Side-chain substitutions in a minibinder against a Marinobacterium ATPase

One isoleucine on a strand of the target meets the binder in two ways: its backbone hydrogen bonds to the binder's strand, and three aromatic side chains gather against it. The target is an ATPase from Marinobacterium, possibly a single domain of it, and the binder is a 65-residue miniprotein.

Target sequence: MQHVLILTRLTPRSTHPGRVDELVGVTSDGRSLSIRSDAVQRVNVALLQHQQMPLILLCDQLQSAVLTDLEVPANALVSIIPLPANEVGALLREGKETLLLEEIRTQLG

Starting binder sequence: LFVFLFPIKNKKQMKLFLDSLFDQIIAMEDYYEKIKDLSEEEREKKLAKFWLDFYKELYLKMKNQ

This is the structural model for those sequences.
């Protein structure tokens, strides 16, 4: 079963000495979720490129974890899609985000 | 970190999600024209609410399918 995750927090990432190695949050259905350290690096690259934007993660399978109800390892990530939220006019005029969404629709077929 | 979680059972549900998202992107363009004269801070707040309201409504709609 595939899952679509929309990461909506726009607050600064938690940082501490040695960098953040994991992101933990709560899902809309009330479950705890961990983005595992290997997936965090892929998500962090997208966040750095599209700060202040919701990120859409398309995942194949989420798995149960020991400390959280759900976890996202890197091998579950199919796509990471930045969605424009704060710079709408410029991004829409460039068309890049729309093309990315069309590519996902084509992949899902 | 807060996450809207959409379990996608089949291709029909994924199509519904993507079609709804494309429709909202088009609606955002019209909405932006109405708020473009506000300050950057006010525009950002209104756009964030515009998208959060959409995600909440879509989540409830798809959960009840």
């Amino acid at each position: 079963m595939q899952h679509v995750l929309i990461l909506t927090r726009l607050t600064p990432r938690s940082t501490h000495p040695g960098r953040v190695d994991e992101l933990v949050g709560v899902t809309s259905d009330g479950r705890s979720l961990s983005i595992r350290s290997d997936a965090v690096q892929r998500v962090n690259v997208a966040l750095l490129q599209h700060q202040q934007m919701p990120l859409i993660l398309l995942c194949d399978q989420l798995q149960s974890a020991v400390l959280t109800d759900l976890e996202v390892p890197a091998n579950a990530l199919v796509s990471i899609i930045p969605l424009p939220a704060n710079e709408v006019g410029a991004l829409l005029r460039e068309g890049k985000e729309t093309l990315l969404l069309e590519e996902i629709r084509t992949q899902l077929g | 970190l807060f996450v809207f979680l959409f379990p996608i059972k089949n291709k029909k549900q994924m199509k519904l999600f993507l079609d709804s998202l494309f429709d909202q992107i088009i609606a955002m363009e019209d909405y932006y024209e109405k708020i473009k004269d506000l300050s950057e801070e006010e525009r950002e707040k209104k756009l964030a609410k515009f998208w959060l309201d959409f995600y909440k409504e879509l989540y409830l709609k798809m959960k009840n399918q």

That isoleucine is target I6. The binder's first nine residues run alongside the target's opening strand and also reach target residues 24 to 28, while its first helix lies against a helical surface that includes target V88, L92, L101 and L108. Every structure here is computed, and each effect on binding comes from a calculated assessment of the interface, with no experiment behind it. Each candidate carries substitutions in the incumbent, the best binder design so far, and is compared with it.

The first candidate combines L to I at position 5 with Y to W at position 55, and it scores above the starting design. Binder I5 keeps the contacts with target H3, L5 and T27 and adds L62, though a backbone hydrogen bond to target S28 is lost. Binder W55 rests on target I6, as the tyrosine does. Isoleucine's branched side chain suits a strand and tryptophan offers more nonpolar surface, so either could be responsible. Both are carried forward.

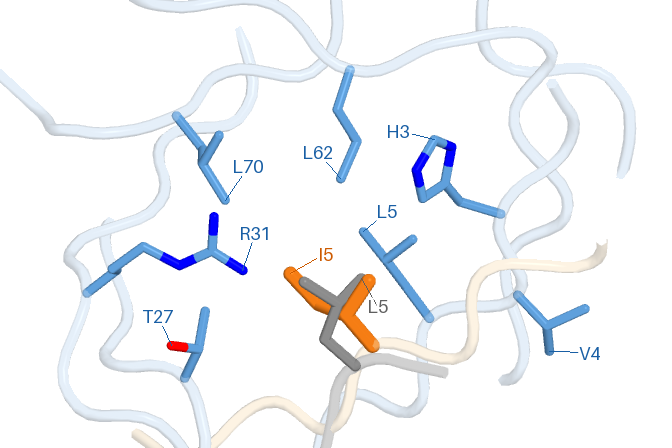
L to I at position 5, with the old side chain gray, the new one orange and target residues, including H3, L5, T27 and L62, blue. In every panel, a dashed line is a polar contact in that particular model; only those that persist from model to model count as bonds in the text.

With I to Q at position 8, predicted affinity decreases sharply. The incumbent's I8 pairs its backbone with target Q2 and lies against Q2 and V4. The candidate has no reliable bound arrangement, so its contacts cannot be read, but a polar amide plausibly makes a poor cover for the nonpolar valine.

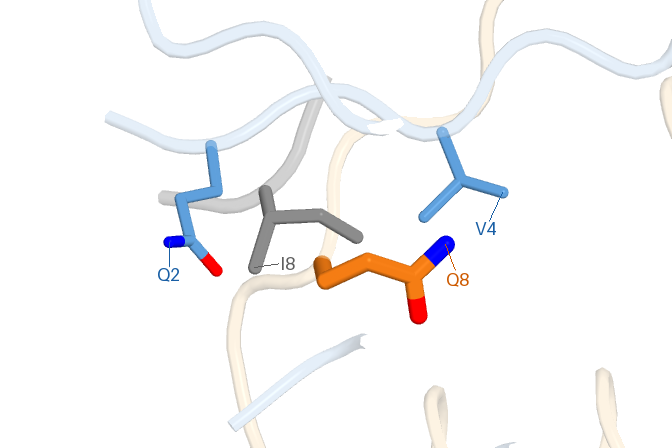
I to Q at position 8, beside target Q2 and V4.

Changing F to E at position 4 gives a much poorer predicted binder. Binder F4 shares a backbone hydrogen bond with target I6 and touches I6, T8 and S28. With glutamate, the model cannot place the binder confidently. Losing the ring and bringing a charge into the paired strands may both be costly.

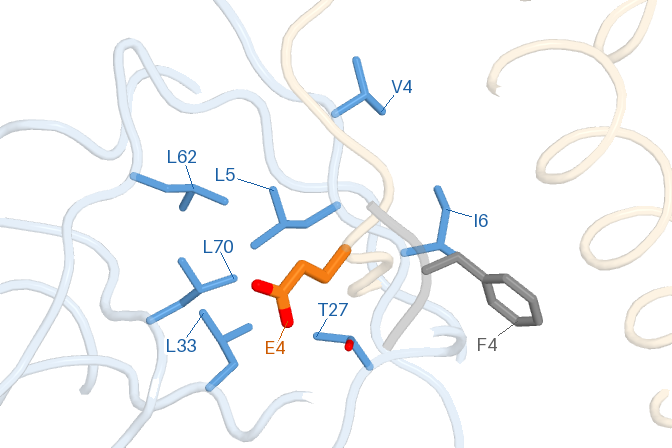
F to E at position 4, laid onto the incumbent's pose, with target L5, I6, T27 and L33 among the residues drawn.

The candidate with I to W at position 8 scores far below the incumbent. No dependable pose replaces the isoleucine's fit against target Q2 and V4. Since tryptophan is hydrophobic and fares badly as glutamine does, this position probably selects for size and shape too.

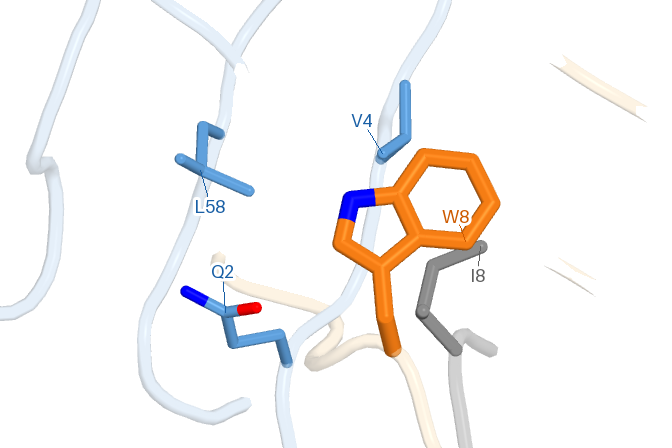
I to W at position 8, overlaid on the incumbent's pose near target Q2, V4 and L58.

After F to L at position 4, the design is far less likely to bind, by the model. Its placement is again uncertain. Leucine is uncharged, so charge alone cannot explain both results at this position; the shared loss is the flat ring that lies across target I6, T8 and S28.

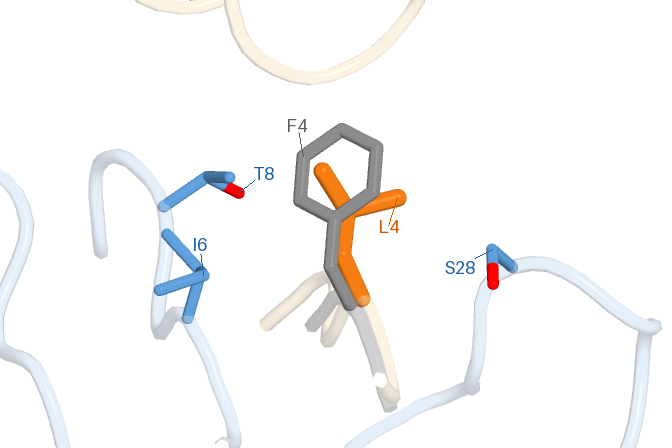
F to L at position 4, with target I6, T8 and S28.

Next, I to M at position 5 comes with F to I at position 17, and the modelled interface deteriorates severely. In the incumbent, I5 touches target H3, L5, T27 and L62, and F17 touches target V4. The candidate yields no trustworthy pose. Flexible methionine may loosen the strand, or the smaller residue at 17 may leave a gap, but the two effects cannot be separated.

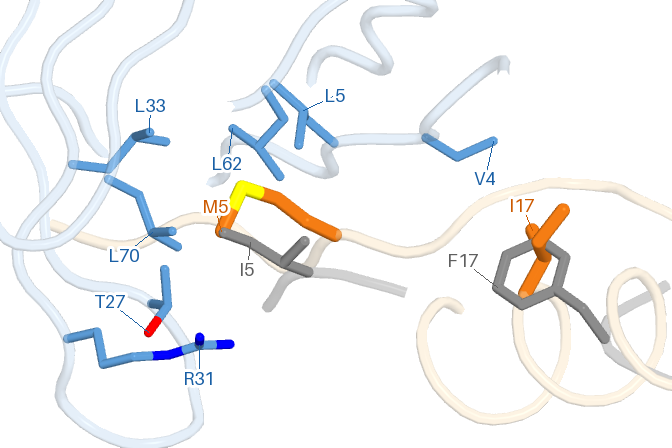
I to M at position 5 and F to I at position 17, with target residues including V4, L5, T27 and L62.

For F to W at position 6, the result is a large decrease in predicted affinity. Binder F6 hydrogen bonds through its backbone to target V4 and covers V4 and I6, whereas the tryptophan version cannot be positioned with confidence. The double ring may be too bulky to let the strands pair.

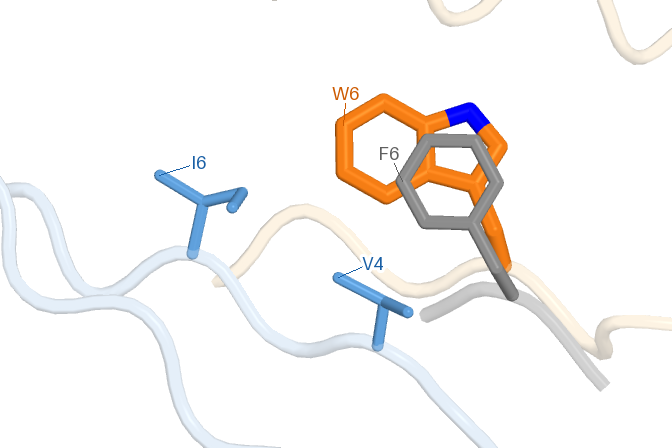
F to W at position 6, next to target V4 and I6.

The substitution D to A at position 19 scores far below the incumbent. Although binder D19 forms a salt bridge with target R105 in the starting design, it has no persistent target contact in the incumbent, and neither does alanine. Elsewhere some contacts appear, such as binder L18 with target I104, and others vanish, such as binder I25 with target L101. These shifts do not explain so large a loss.

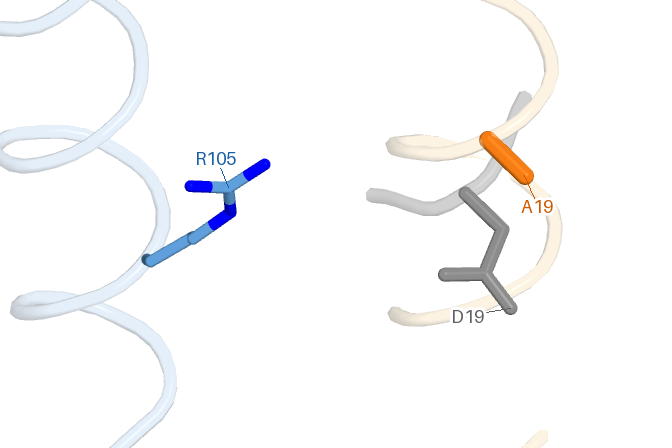
D to A at position 19, with target R105.

With W to S at position 51, the modelled interface deteriorates greatly. The tryptophan, on the binder's second helix, leans on target L83, while serine only grazes target P54. Binder F6, I25 and M28 also lose their packing against target V4, L101 and V88, respectively. Such scattered losses suggest that the large ring supports the binder's shape as well as touching the target.

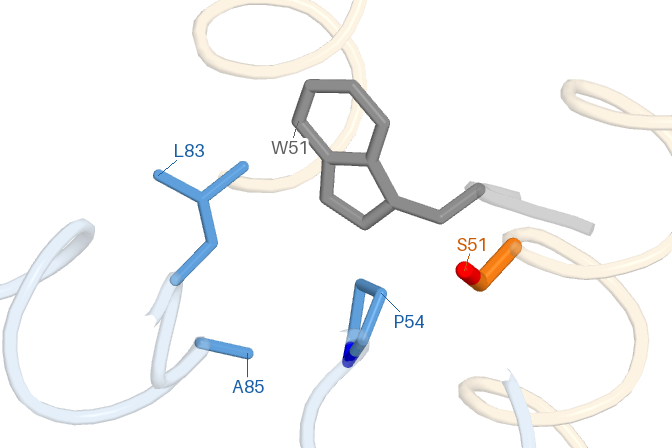
W to S at position 51, near target P54, L83 and A85.

Changing E to K at position 29 increases predicted affinity. Both side chains lie against target L92, but glutamate puts a negative charge close to target E97, whereas lysine forms a salt bridge with it. Turning repulsion into attraction while keeping the packing is the likely benefit. Binder I25 also gains contact with target L100, and binder Y59 a hydrogen bond to target D29. This candidate becomes the incumbent.

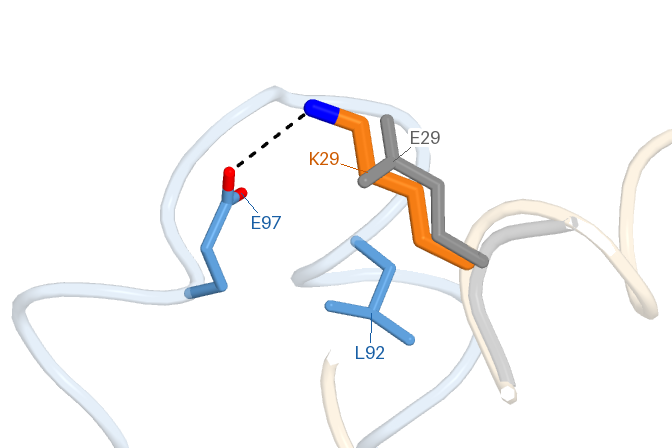
E to K at position 29, beside target L92 and E97.

The candidate with F to D at position 2 is a better predicted binder. Phenylalanine lies on target T27 and S28 and hydrogen bonds through its backbone to T8. Aspartate keeps the bonds to T8, adds backbone pairing with target R9 and V26, makes a further hydrogen bond to the V26 backbone and touches R9 and G25. Binder L1 takes over T27 and S28, and binder I5 regains its bond to S28 while leaving L62; the Y59 hydrogen bond is lost. The small polar residue seems to let this end of the binder settle into a richer hydrogen-bond network, and D2 is carried forward.

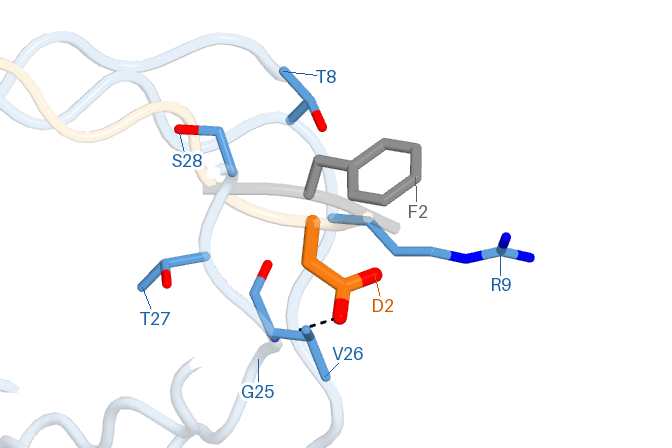
F to D at position 2, among target T8, R9 and G25 through S28.

Pairing L to S at position 1 with I to T at position 8 makes the design much less likely to bind, by the model. Serine keeps target S28 and gains a backbone hydrogen bond to T8, but gives up T27. Threonine still touches target V4 but loses both packing and backbone pairing with Q2. That fits the earlier sensitivity of position 8, although serine may share the blame.

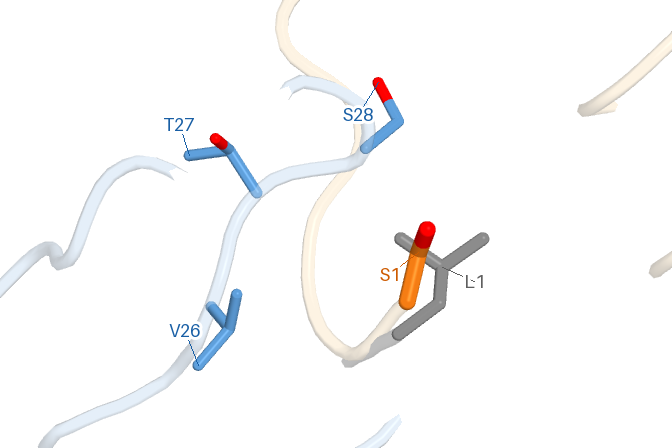
L to S at position 1, with target V26, T27 and S28.

Together, P to T at position 7 and M to W at position 14 score far below the incumbent. Threonine retains proline's contacts with target M1 and H3 and adds a hydrogen bond to H3. Tryptophan presses against target Q2, V4, L58 and L108, which methionine only brushes. However, binder I5, F6 and I8 lose packing against target H3, V4 and Q2, respectively. The local gains may come at the expense of the strand's overall fit, with neither substitution singled out.

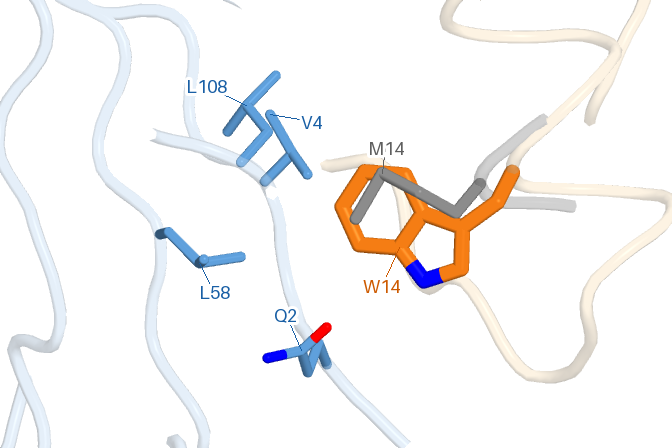
M to W at position 14, near target Q2, V4, L58 and L108.

When D to W at position 2 accompanies L to W at position 47, predicted affinity decreases steeply. Binder W2 lies on target T27 and S28, much like the earlier phenylalanine, and lacks aspartate's hydrogen bonds to target V26. Either residue at 47 touches target A85. The contacts point toward position 2, but this pair does not isolate it.

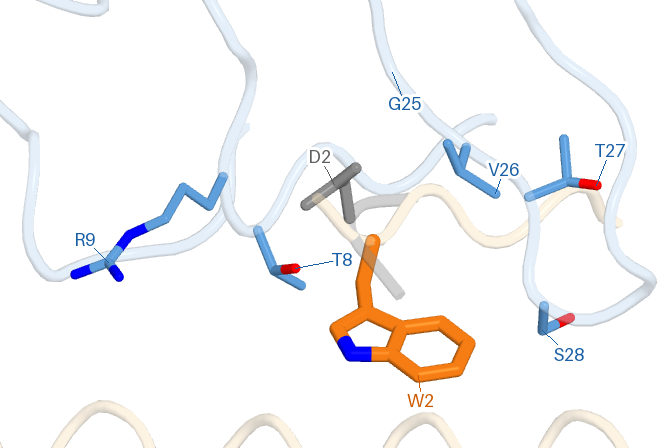
D to W at position 2, among target T8, R9 and G25 through S28.

The substitution P to L at position 7 produces a far poorer predicted binder. Proline sits against target M1 and H3, while leucine leaves the binder without a credible pose. Proline's ring restricts the backbone and may hold the end of the strand in place, which would also fit the result for the threonine-containing pair.

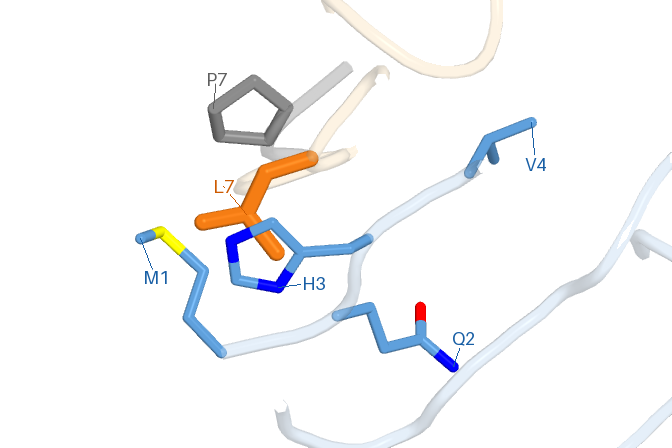
P to L at position 7, superimposed on the incumbent's pose beside target M1 through V4.

With F to L at position 6, the modelled interface deteriorates, though less drastically than with tryptophan. Leucine preserves the backbone bond and packing with target V4 but no longer reaches target I6. Phenylalanine appears large enough to span both residues without crowding them.

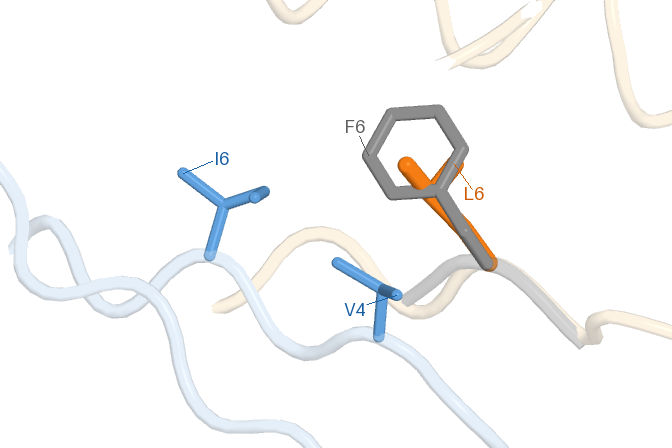
F to L at position 6, next to target V4 and I6.

Changing L to F at position 47 leaves predicted affinity about the same. Leucine touches target A85, while phenylalanine has no consistent target contact, suggesting that this contact contributes little. The incumbent stays, with L47.

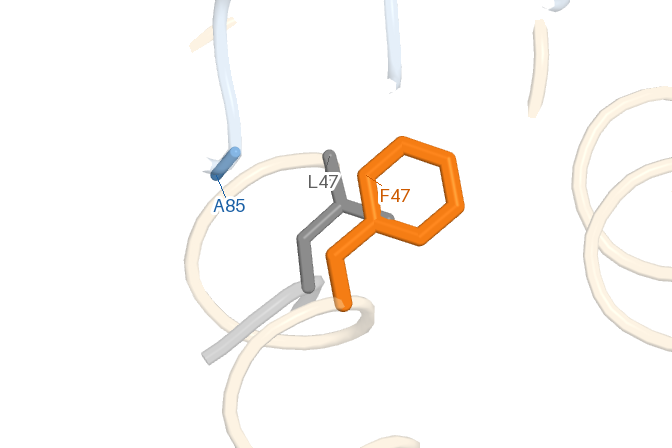
L to F at position 47, with target A85.

The best design overall carries F to D at position 2, L to I at position 5, E to K at position 29 and Y to W at position 55. It scores far above the start, and its interface is predicted with confidence.

Final binder sequence: LDVFIFPIKNKKQMKLFLDSLFDQIIAMKDYYEKIKDLSEEEREKKLAKFWLDFWKELYLKMKNQ

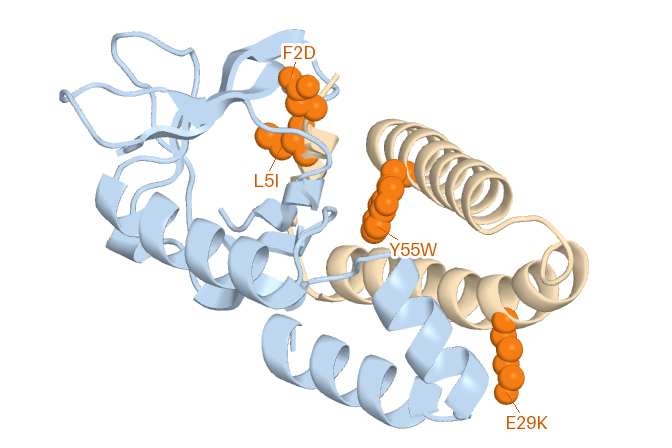
The whole final complex, with the target pale blue, the binder pale orange and the side chains that differ from the start as orange spheres.

For this target, the predictions favor a binder strand that pairs with the backbone of target Q2, V4 and I6 and carries closely fitted nonpolar side chains: phenylalanine at binder positions 4 and 6, proline at 7 and isoleucine just beyond the strand at 8. Binder I5 and W55 are supported as a pair. Polar residues are favored where they have specific partners, with aspartate at 2 near the backbone of target V26 and lysine at 29 facing target E97. Hydrophobic residues on the binder's first helix cover target V88, L92, L101, I104 and L108, though they are not tested singly. Binder W51 and D19 are worth keeping, even though neither has a steady target contact in the final model.

The predictions disfavor a negative charge beside target E97, a very small residue at binder position 51, and larger, smaller or more polar replacements for the fitted residues at 4, 6, 7 and 8. Added contacts appear to be of little use if they disturb the fit between the paired strands.